# Mutating a minibinder against CcmA

The target is the heme ABC exporter ATP-binding protein CcmA.

Target sequence: MQASPPALSAHDLACRRGDRLLFRRLSFALEAGAACHVTGANGAGKTTLIRALAGLMTPCAGEVRRAGTLGLLDERSGLDPDLPLGRAMRFWADMDRLGFPALESCYDRLGLDSLLEVPVRYLSTGQKKRAALARLLGQRAQIWLLDEPLSGLDTASQSLVSKLVREHCGRGGIALIASHQPLDVPGMTSFAIEDYRPPLPEGWEDEADGERHTHAPSTPTQPPPQGGGA

Starting binder sequence: MDNEELNELFLDLLIDHSEEAKREAPKALRRIVKALKKLGYSKGEIRNFVNYIISLGEDVGIDRDDFIKEVKDVL

A model of the two together, with the target as the first chain:
């Protein structure tokens, strides 16, 4: 009784930040059950890639194909900083079509029960990230785009993130994780965003290391999915 | 408008980044704000939502002031 299987792919994708081209000719395909780890230095384009895949950034070339509902975890939680956590989460539960029991289940699993009366502005970075994860779980999105989901978390919470990704992919979901830290997800593929860095201008300056970074894509292929909720 | 209609407007605002959609996004946000008010959301909740949507719109090149101009009189 499953919905159509999800898919996420990019073909010859190029993105810039301002006037700086961050990557080009980036291609990959992820099918149902796939997890992919995108590595790279800060500023190399991981966040830009996540935003392009989410439809929050117009690529300067190439295309993104999404089939399935999308869930994004990034630094913007959308949680009202002046409200108690529980009330801030309820607003988005209403918008995300969460049932109350599903949301309550997420609170327990992520250790948020004791924080529901705390104004969001007073939560730690790790507590805010756990709240964002609870919202993500409740959305039941088929495709997860995770921007640095482990940063600011203690070891136990980092292990929980890996477990959540394994469970999600085990149910046929897709996860693309931009992270400088490893995740324990069996069968997860990986690529470095620096492999898609544009070459230096021809004939002008010495190449930094004398080596090109234009490796062939090392990403899996994916079928098309459905679009979806916020 | 009910939550399902609201969610459809929200998805349209976030997903379609054509030049027409970018031009219409502030007006779409205005319609959403009016719907949230009718559904009884507090001014604080609506303001936070507006700020969040503006931050997403800036990712796709929509000027913050274009949103503000459209929604200020209904906040």
């Amino acid at each position: 009784m499953q919905a159509s299987p999800p898919a996420l792919s990019a073909h010859d994708l190029a993105c810039r930040r301002g006037d700086r081209l961050l990557f080009r000719r980036l291609s990959f395909a992820l099918e149902a059950g796939a997890a992919c780890h995108v590595t790279g230095a800060n500023g190399a384009g991981k966040t830009t890639l996540i935003r392009a895949l989410a439809g929050l950034m117009t690529p300067c070339a190439g295309e993104v194909r999404r089939a399935g509902t999308l869930g994004l975890l990034d630094e913007r939680s959308g949680l009202d900083p002046d409200l108690p956590l529980g009330r801030a989460m309820r607003f988005w539960a209403d918008m995300d079509r969460l049932g109350f029991p599903a949301l309550e289940s997420c609170y327990d699993r992520l250790g948020l029960d004791s924080l529901l009366e705390v104004p969001v502005r007073y939560l730690s970075t790790g507590q805010k990230k756990r709240a964002a994860l609870a919202r993500l779980l409740g959305q039941r999105a088929q495709i997860w785009l995770l921007d640095e989901p482990l940063s600011g978390l203690d070891t136990a919470s980092q292990s929980l993130v890996s477990k959540l990704v394994r469970e999600h992919c085990g149910r046929g979901g897709i996860a693309l994780i931009a992270s400088h830290q490893p995740l324990d997800v069996p069968g997860m593929t990986s690529f470095a965003i620096e492999d898609y860095r544009p070459p230096l201008p021809e004939g002008w300056e010495d190449e930094a290391d004398g080596e090109r970074h234009t490796h062939a894509p090392s990403t899996p292929t994916q079928p098309p999915p459905q679009g979806g909720g916020a | 408008m009910d939550n399902e209609e609201l969610n459809e407007l929200f998805l349209d605002l976030l997903i379609d980044h054509s030049e027409e959609a970018k031009r219409e996004a502030p007006k779409a946000l205005r319609r959403i704000v009016k719907a949230l008010k009718k559904l009884g959301y507090s001014k604080g909740e609506i303001r936070n939502f507006v700020n969040y949507i503006i931050s997403l719109g800036e990712d796709v090149g929509i000027d913050r002031d274009d949103f503000i101009k459209e929604v200020k009189d209904v906040l």

All structures and outcomes here are computed predictions, and none has been tested by experiment.

## 1. E4D+F49M

Is E4D+F49M likely to be harmful to binding?

Result: Yes, likely harmful. In the starting binder, F49 on helix 3 rests against the target's F91, W92 and M95, while E4 on helix 1 grazes target R97. The candidate cannot be placed reliably. Flexible methionine may fit that hydrophobic patch less well than a ring, but the two effects cannot be separated. The starting design remains the parent sequence.

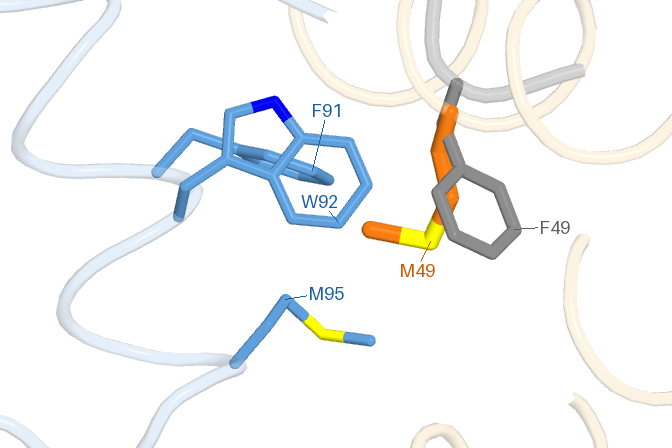
F49M overlaid on the parent's pose, with the old side chain gray, the new one orange, and target F91, W92 and M95 blue. The close-ups each come from a single predicted structure, whose polar contacts are dashed; the discussion ignores those that don't recur across predictions.

## 2. F49V

Any binding penalty from F49V?

Result: Yes, a predicted penalty. With position 49 changed alone, there is again no dependable bound arrangement. Valine is hydrophobic but probably too short to span target F91, W92 and M95 as phenylalanine does. F49 stays.

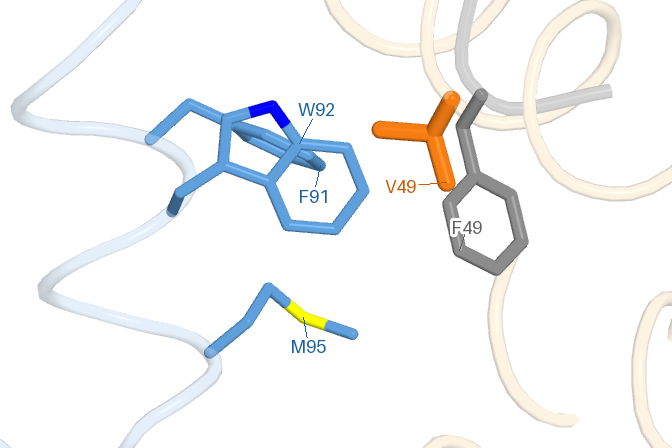
F49V beside target F91, W92 and M95.

## 3. N3L

Does N3L make this binder stickier to the target?

Result: Yes, it is predicted to be stickier. On helix 1, N3 only brushes target D94, whereas L3 packs against it. Elsewhere, binder H17 gains a hydrogen bond to the backbone of target G55, and binder S55 gains one to target R76. Leucine's larger nonpolar surface and its preference for helices may both help. This candidate becomes the parent sequence.

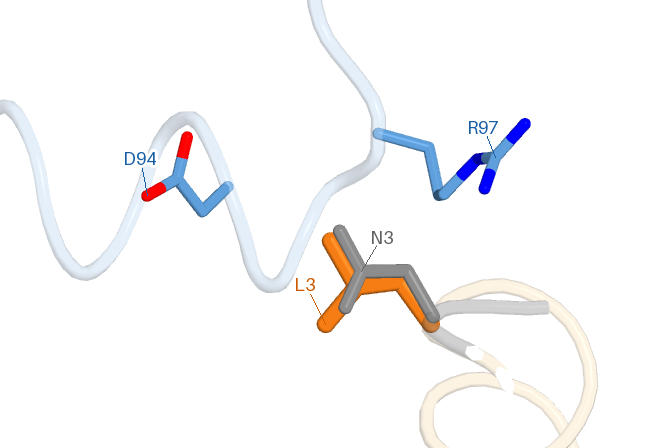
N3L with target D94 and R97.

## 4. I15V

Is I15V likely to harm binding?

Result: Yes, likely very harmful. I15 on helix 1 makes only glancing contact with target R66, yet removing one carbon leaves the binder's placement uncertain. That contact does not explain so large a loss. I15 is kept.

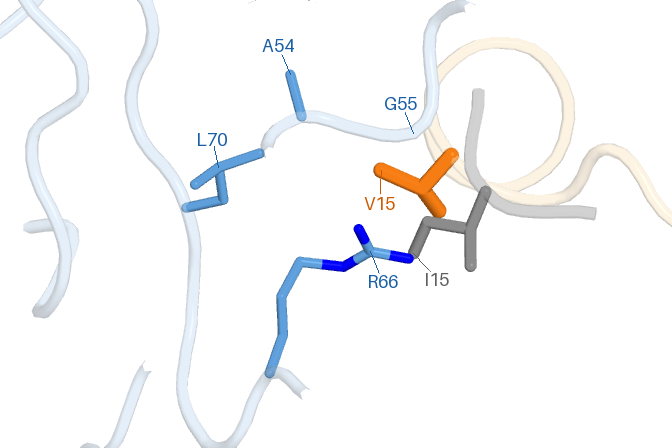
I15V with target A54, G55, R66 and L70.

## 5. E4Y

Does E4Y carry a binding penalty?

Result: Yes, a large predicted one. In the parent sequence, E4 on helix 1 lies against target R97, but the candidate has no trustworthy pose. Tyrosine adds bulk and removes a negative charge beside an arginine, and either could be responsible. The mutation is dropped.

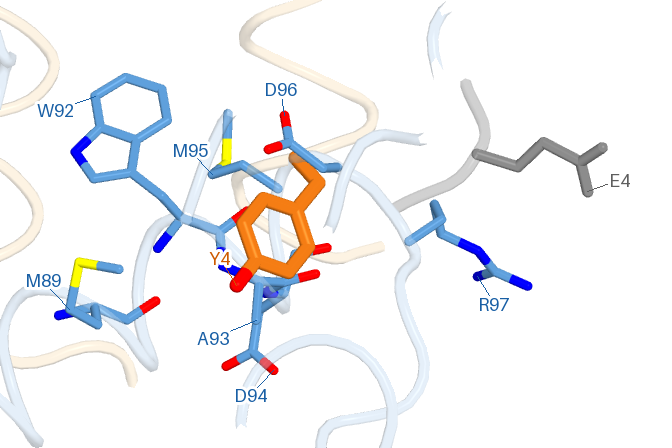
E4Y overlaid on the parent's pose, near target residues including M95, D96 and R97.

## 6. N48F

Does N48F make the binder stickier?

Result: No, it is modelled as far less sticky. N48 on helix 3 hydrogen-bonds to the backbone of target G78 and sits against target D80. With phenylalanine, no clear binding mode emerges. The ring cannot make that bond and probably suits the acidic neighbor poorly, so the parent sequence stands.

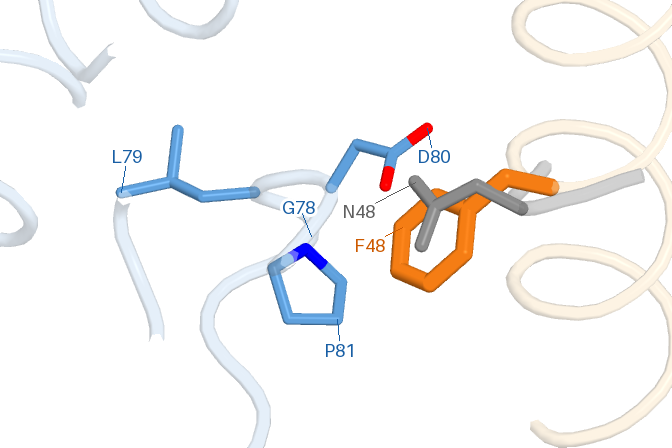
N48F beside target G78, L79, D80 and P81.

## 7. L56Q

Is L56Q in the binder likely to be harmful to binding?

Result: Yes, likely very harmful. Binder L56, on helix 3, only skims target R76, yet the glutamine version cannot be positioned with confidence. The leucine may support the binder's own packing in a way that a polar side chain cannot, though the contacts do not establish this. It stays.

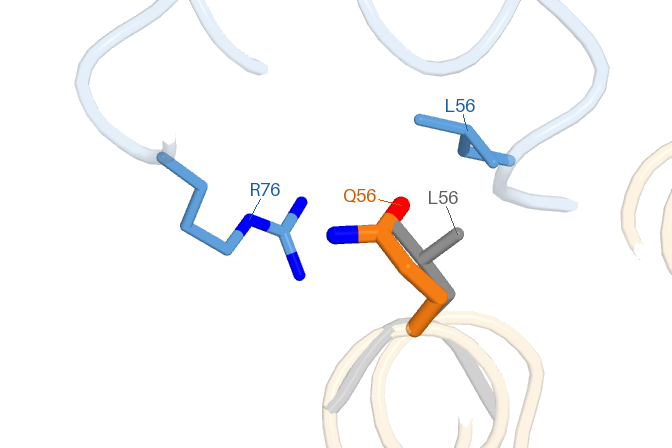
Binder L56Q overlaid on the parent's pose, with the target's own L56 and R76.

## 8. H17R+Y52E

Any binding penalty from H17R+Y52E?

Result: Yes, a heavy penalty is predicted. Binder H17, in a loop, hydrogen-bonds to the backbone of target G55 and nestles against target G55, L56 and M57. Y52 on helix 3 leans on target G78 and W92. The candidate has no reliable pose. Exchanging both rings for charged, flexible side chains could disturb either site, so neither mutation takes the blame alone. Both are discarded.

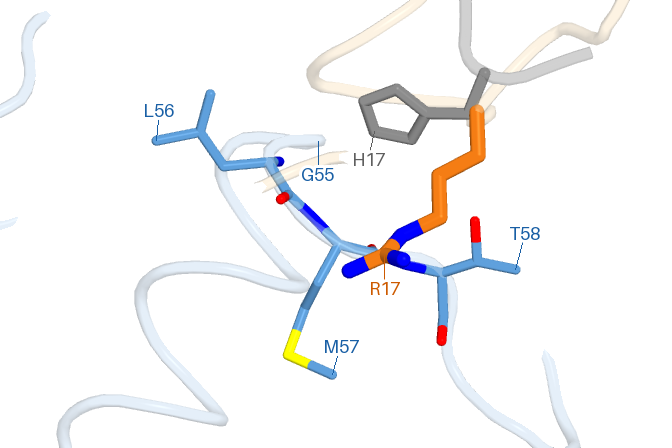
H17R overlaid on the parent's pose, with target G55, L56, M57 and T58.

## 9. H17Q

Does H17Q make the binder stickier to the target?

Result: No, it is predicted to be less sticky. Q17 hydrogen-bonds to target T58 but gives up histidine's backbone bond and its packing along target G55 to M57.

The effects spread. Binder L3 moves from target D94 to M95 and binder D59 gains contact with target L56, while binder L6 and F10 lose their packing on target M95 and W92, respectively. The new contacts apparently do not repay those lost, and H17 is retained.

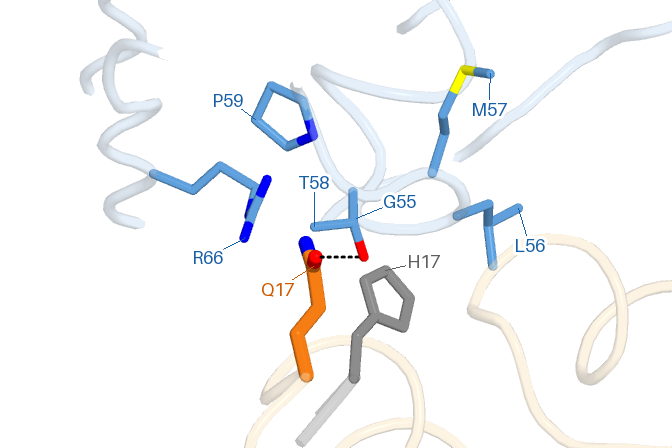
H17Q with target G55 through P59 and R66.

## 10. E45V

Is E45V likely to hurt binding?

Result: Yes, likely by a wide margin. E45 on helix 3 packs against target F91, and the valine candidate finds no convincing placement. An aromatic neighbor does not guarantee that a hydrophobic replacement helps: valine is shorter than glutamate and less suited to helices, either of which may matter here. E45 stays.

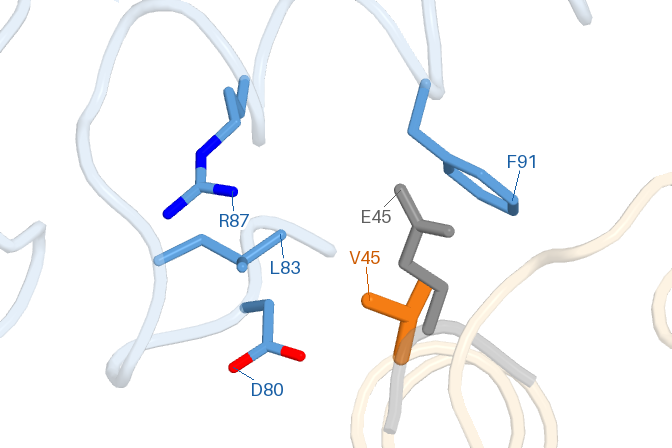
E45V with target D80, L83, R87 and F91.

## 11. F49I

Is there a binding penalty for F49I?

Result: Yes, a large computed penalty. The parent's F49 contacts target F91, W92 and M95, whereas the I49 complex is too uncertain to interpret. Together with the valine and methionine candidates, this suggests that the patch favors a broad aromatic ring on helix 3, beyond hydrophobicity alone. F49 is kept.

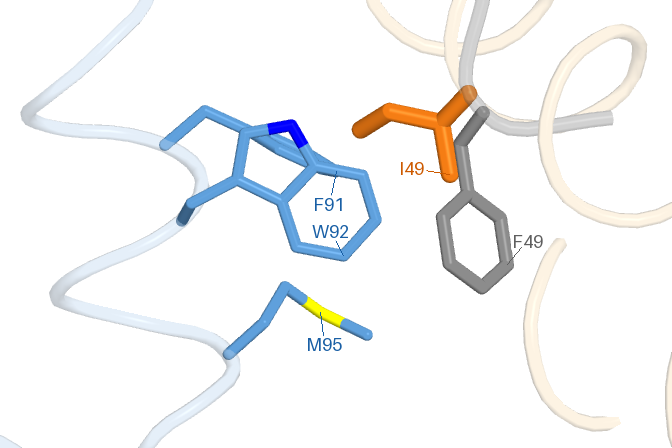
F49I overlaid on the parent's pose, facing target F91, W92 and M95.

## 12. E4H

Does E4H make this binder stickier?

Result: Yes, it is predicted to be far stickier. Where E4 on helix 1 simply rests against target R97, H4 packs against both D96 and R97 and hydrogen-bonds to the backbone of target M95. Its compact ring seems to put a polar atom in just the place for that bond.

Nearby, binder D2 gains a salt bridge to target R97, and binder L3 shifts from target D94 to M95. Binder N7 trades its hydrogen bond to the M95 backbone for packing on that residue, while binder L6 loses its M95 contact. This candidate becomes the parent sequence.

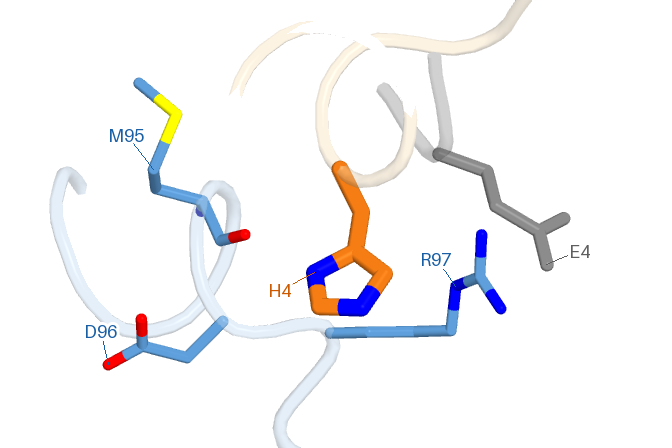
E4H beside target M95, D96 and R97.

## 13. L56E+D63Q

Is L56E+D63Q likely to be harmful to binding?

Result: Yes, likely very harmful. Binder L56 on helix 3 lightly touches target L56 and R76, and binder D63, in a loop, has no lasting target contact. The candidate's placement is unreliable. As with L56Q, a polar residue at position 56 may be the trouble, but D63Q could contribute. Neither is carried forward.

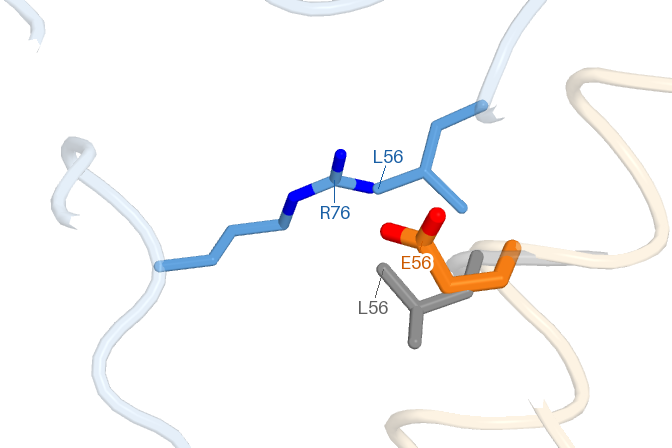
Binder L56E overlaid on the parent's pose, with target L56 and R76.

## 14. F67V

Any binding penalty from F67V?

Result: Yes, a steep one is predicted. F67 on helix 4 makes no consistent contact with the target, yet valine leaves the complex poorly defined. Interface contacts cannot explain this; the large ring may help hold the binder's helices together. F67 remains.

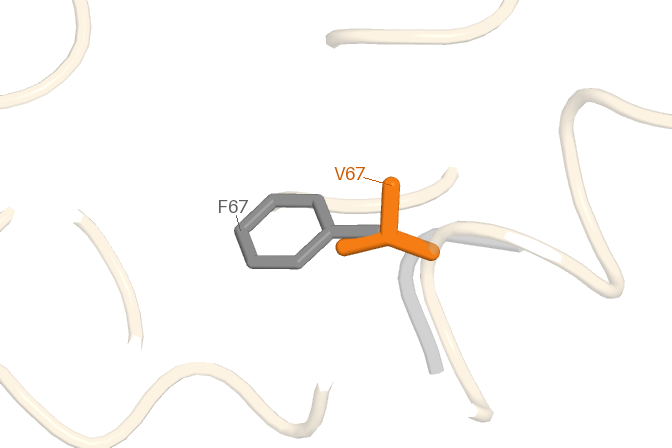
F67V overlaid on the parent's pose, with no target residue near enough to draw.

## 15. N7Y+I32L

Does N7Y+I32L make the binder stickier?

Result: Yes, it is modelled as stickier. On helix 1, N7 packs only against target M95, while Y7 also reaches W92. Binder E5 gains a salt bridge to target R97. Position 32, on helix 2, has no steady target contact before or after. Fuller coverage of the hydrophobic patch is a plausible reason, but neither mutation is tested alone. Both enter the parent sequence.

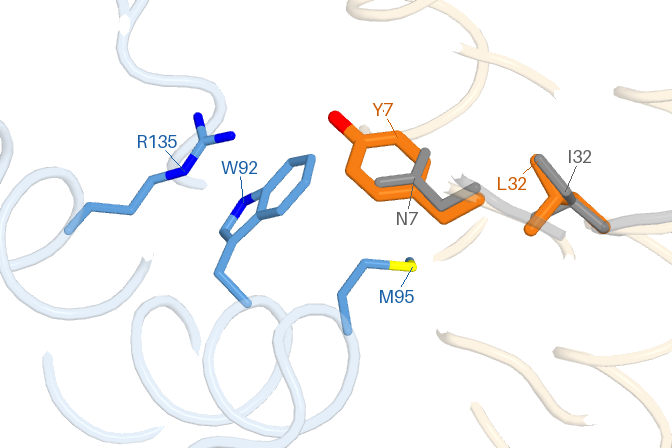
N7Y+I32L with target W92, M95 and R135.

## 16. H4Y

Is H4Y likely to harm binding?

Result: Yes, likely very harmful. H4 on helix 1 bonds to the backbone of target M95 and lies against D96 and R97, but Y4 keeps no stable target contact. The binder shifts, and its H17 loses packing on target G55. As E4Y also suggests, tyrosine may be too large for this site. H4 stays.

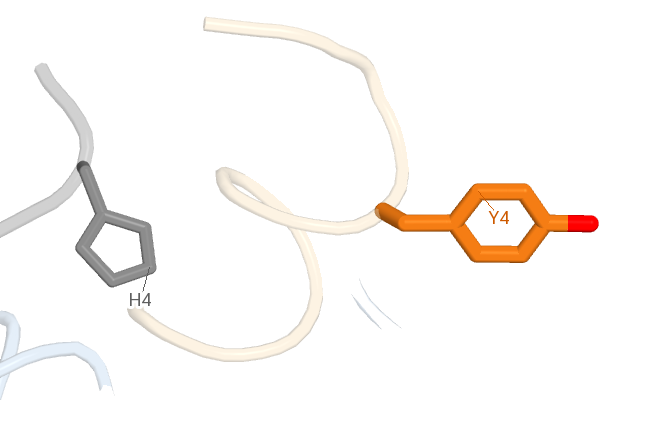
H4Y with the parent binder overlaid on the new pose and no target residue near enough to draw.

## 17. L14H

Does L14H bring a binding penalty?

Result: Yes, a large predicted penalty. L14 on helix 1 just grazes target G55, and the histidine candidate has no dependable pose. So faint a contact does not account for the loss, though a polar ring might upset packing within the binder. L14 is retained.

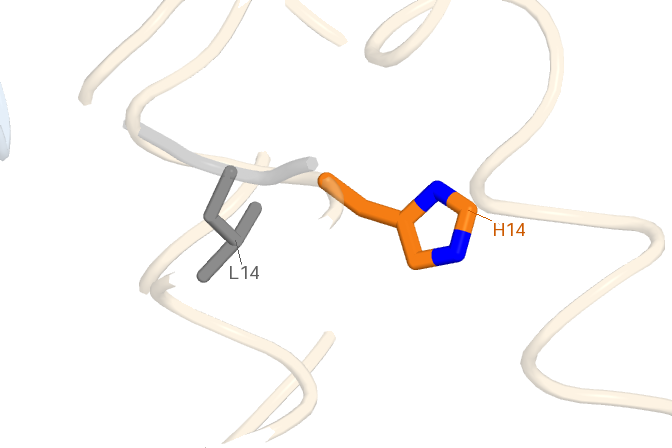
L14H overlaid on the parent's pose, with no target residue close enough to show.

## 18. L3F

Does L3F make the binder stickier to the target?

Result: No, it is expected to be less sticky. Both side chains pack against target M95 from helix 1. With F3, however, binder E5 loses its salt bridge to target R97, and binder Y41 loses its packing on target D94. The bulkier ring may nudge these contacts out of alignment. L3 stays.

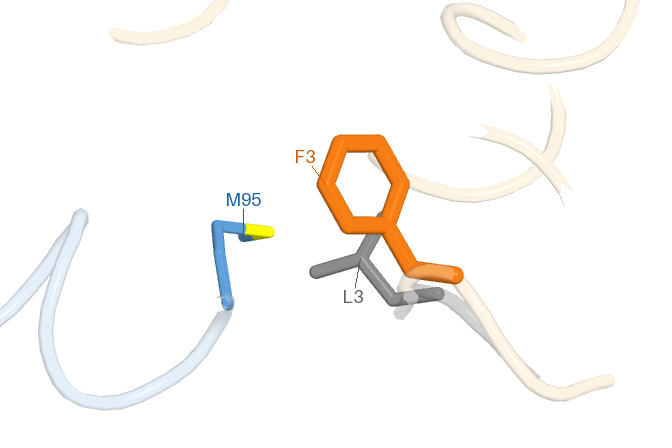
L3F beside target M95.

## The resulting design

The best design is candidate 15, which carries N3L+E4H+N7Y+I32L. It is predicted to bind far better than the starting design, and its interface is modelled with confidence.

Final sequence: MDLHELYELFLDLLIDHSEEAKREAPKALRRLVKALKKLGYSKGEIRNFVNYIISLGEDVGIDRDDFIKEVKDVL

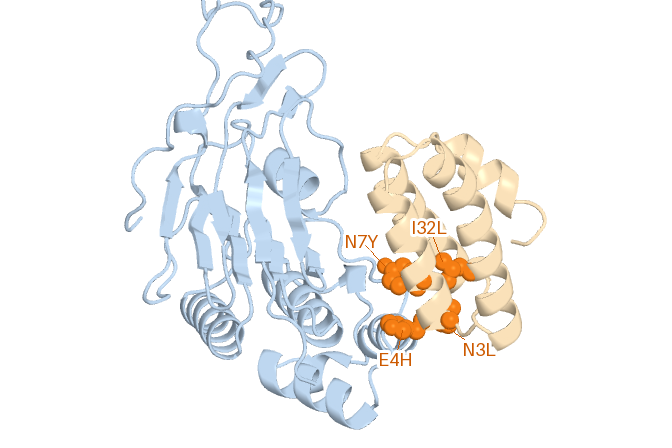
The whole final complex, with the target pale blue, the binder pale orange and the side chains of N3L+E4H+N7Y+I32L as orange spheres.

## What this target wants from a binder

The predictions favor aromatic coverage of the target's F91, W92 and M95. Binder F49 touches all three, supported by Y7, L36, Y41 and Y52. At the start of helix 1, they favor leucine at position 3 against target M95, and histidine at position 4 to bond with that residue's backbone.

Around this patch, the favored design keeps specific polar partners. Binder H17 and N48 hydrogen-bond to the target backbone at G55 and G78. Acidic binder side chains meet target arginines: D2 and E5 pair with R97, E45 with R87, and D59 with R51 and R76.

In the binder, the predictions argue against aliphatic replacements for F49, tyrosine at position 4, phenylalanine at 3 or 48, glutamine at 17 and valine at 45. They also favor keeping the binder's hydrophobic L14, I15, L56 and F67, where replacements fare far worse even though these residues make little or no contact with the target.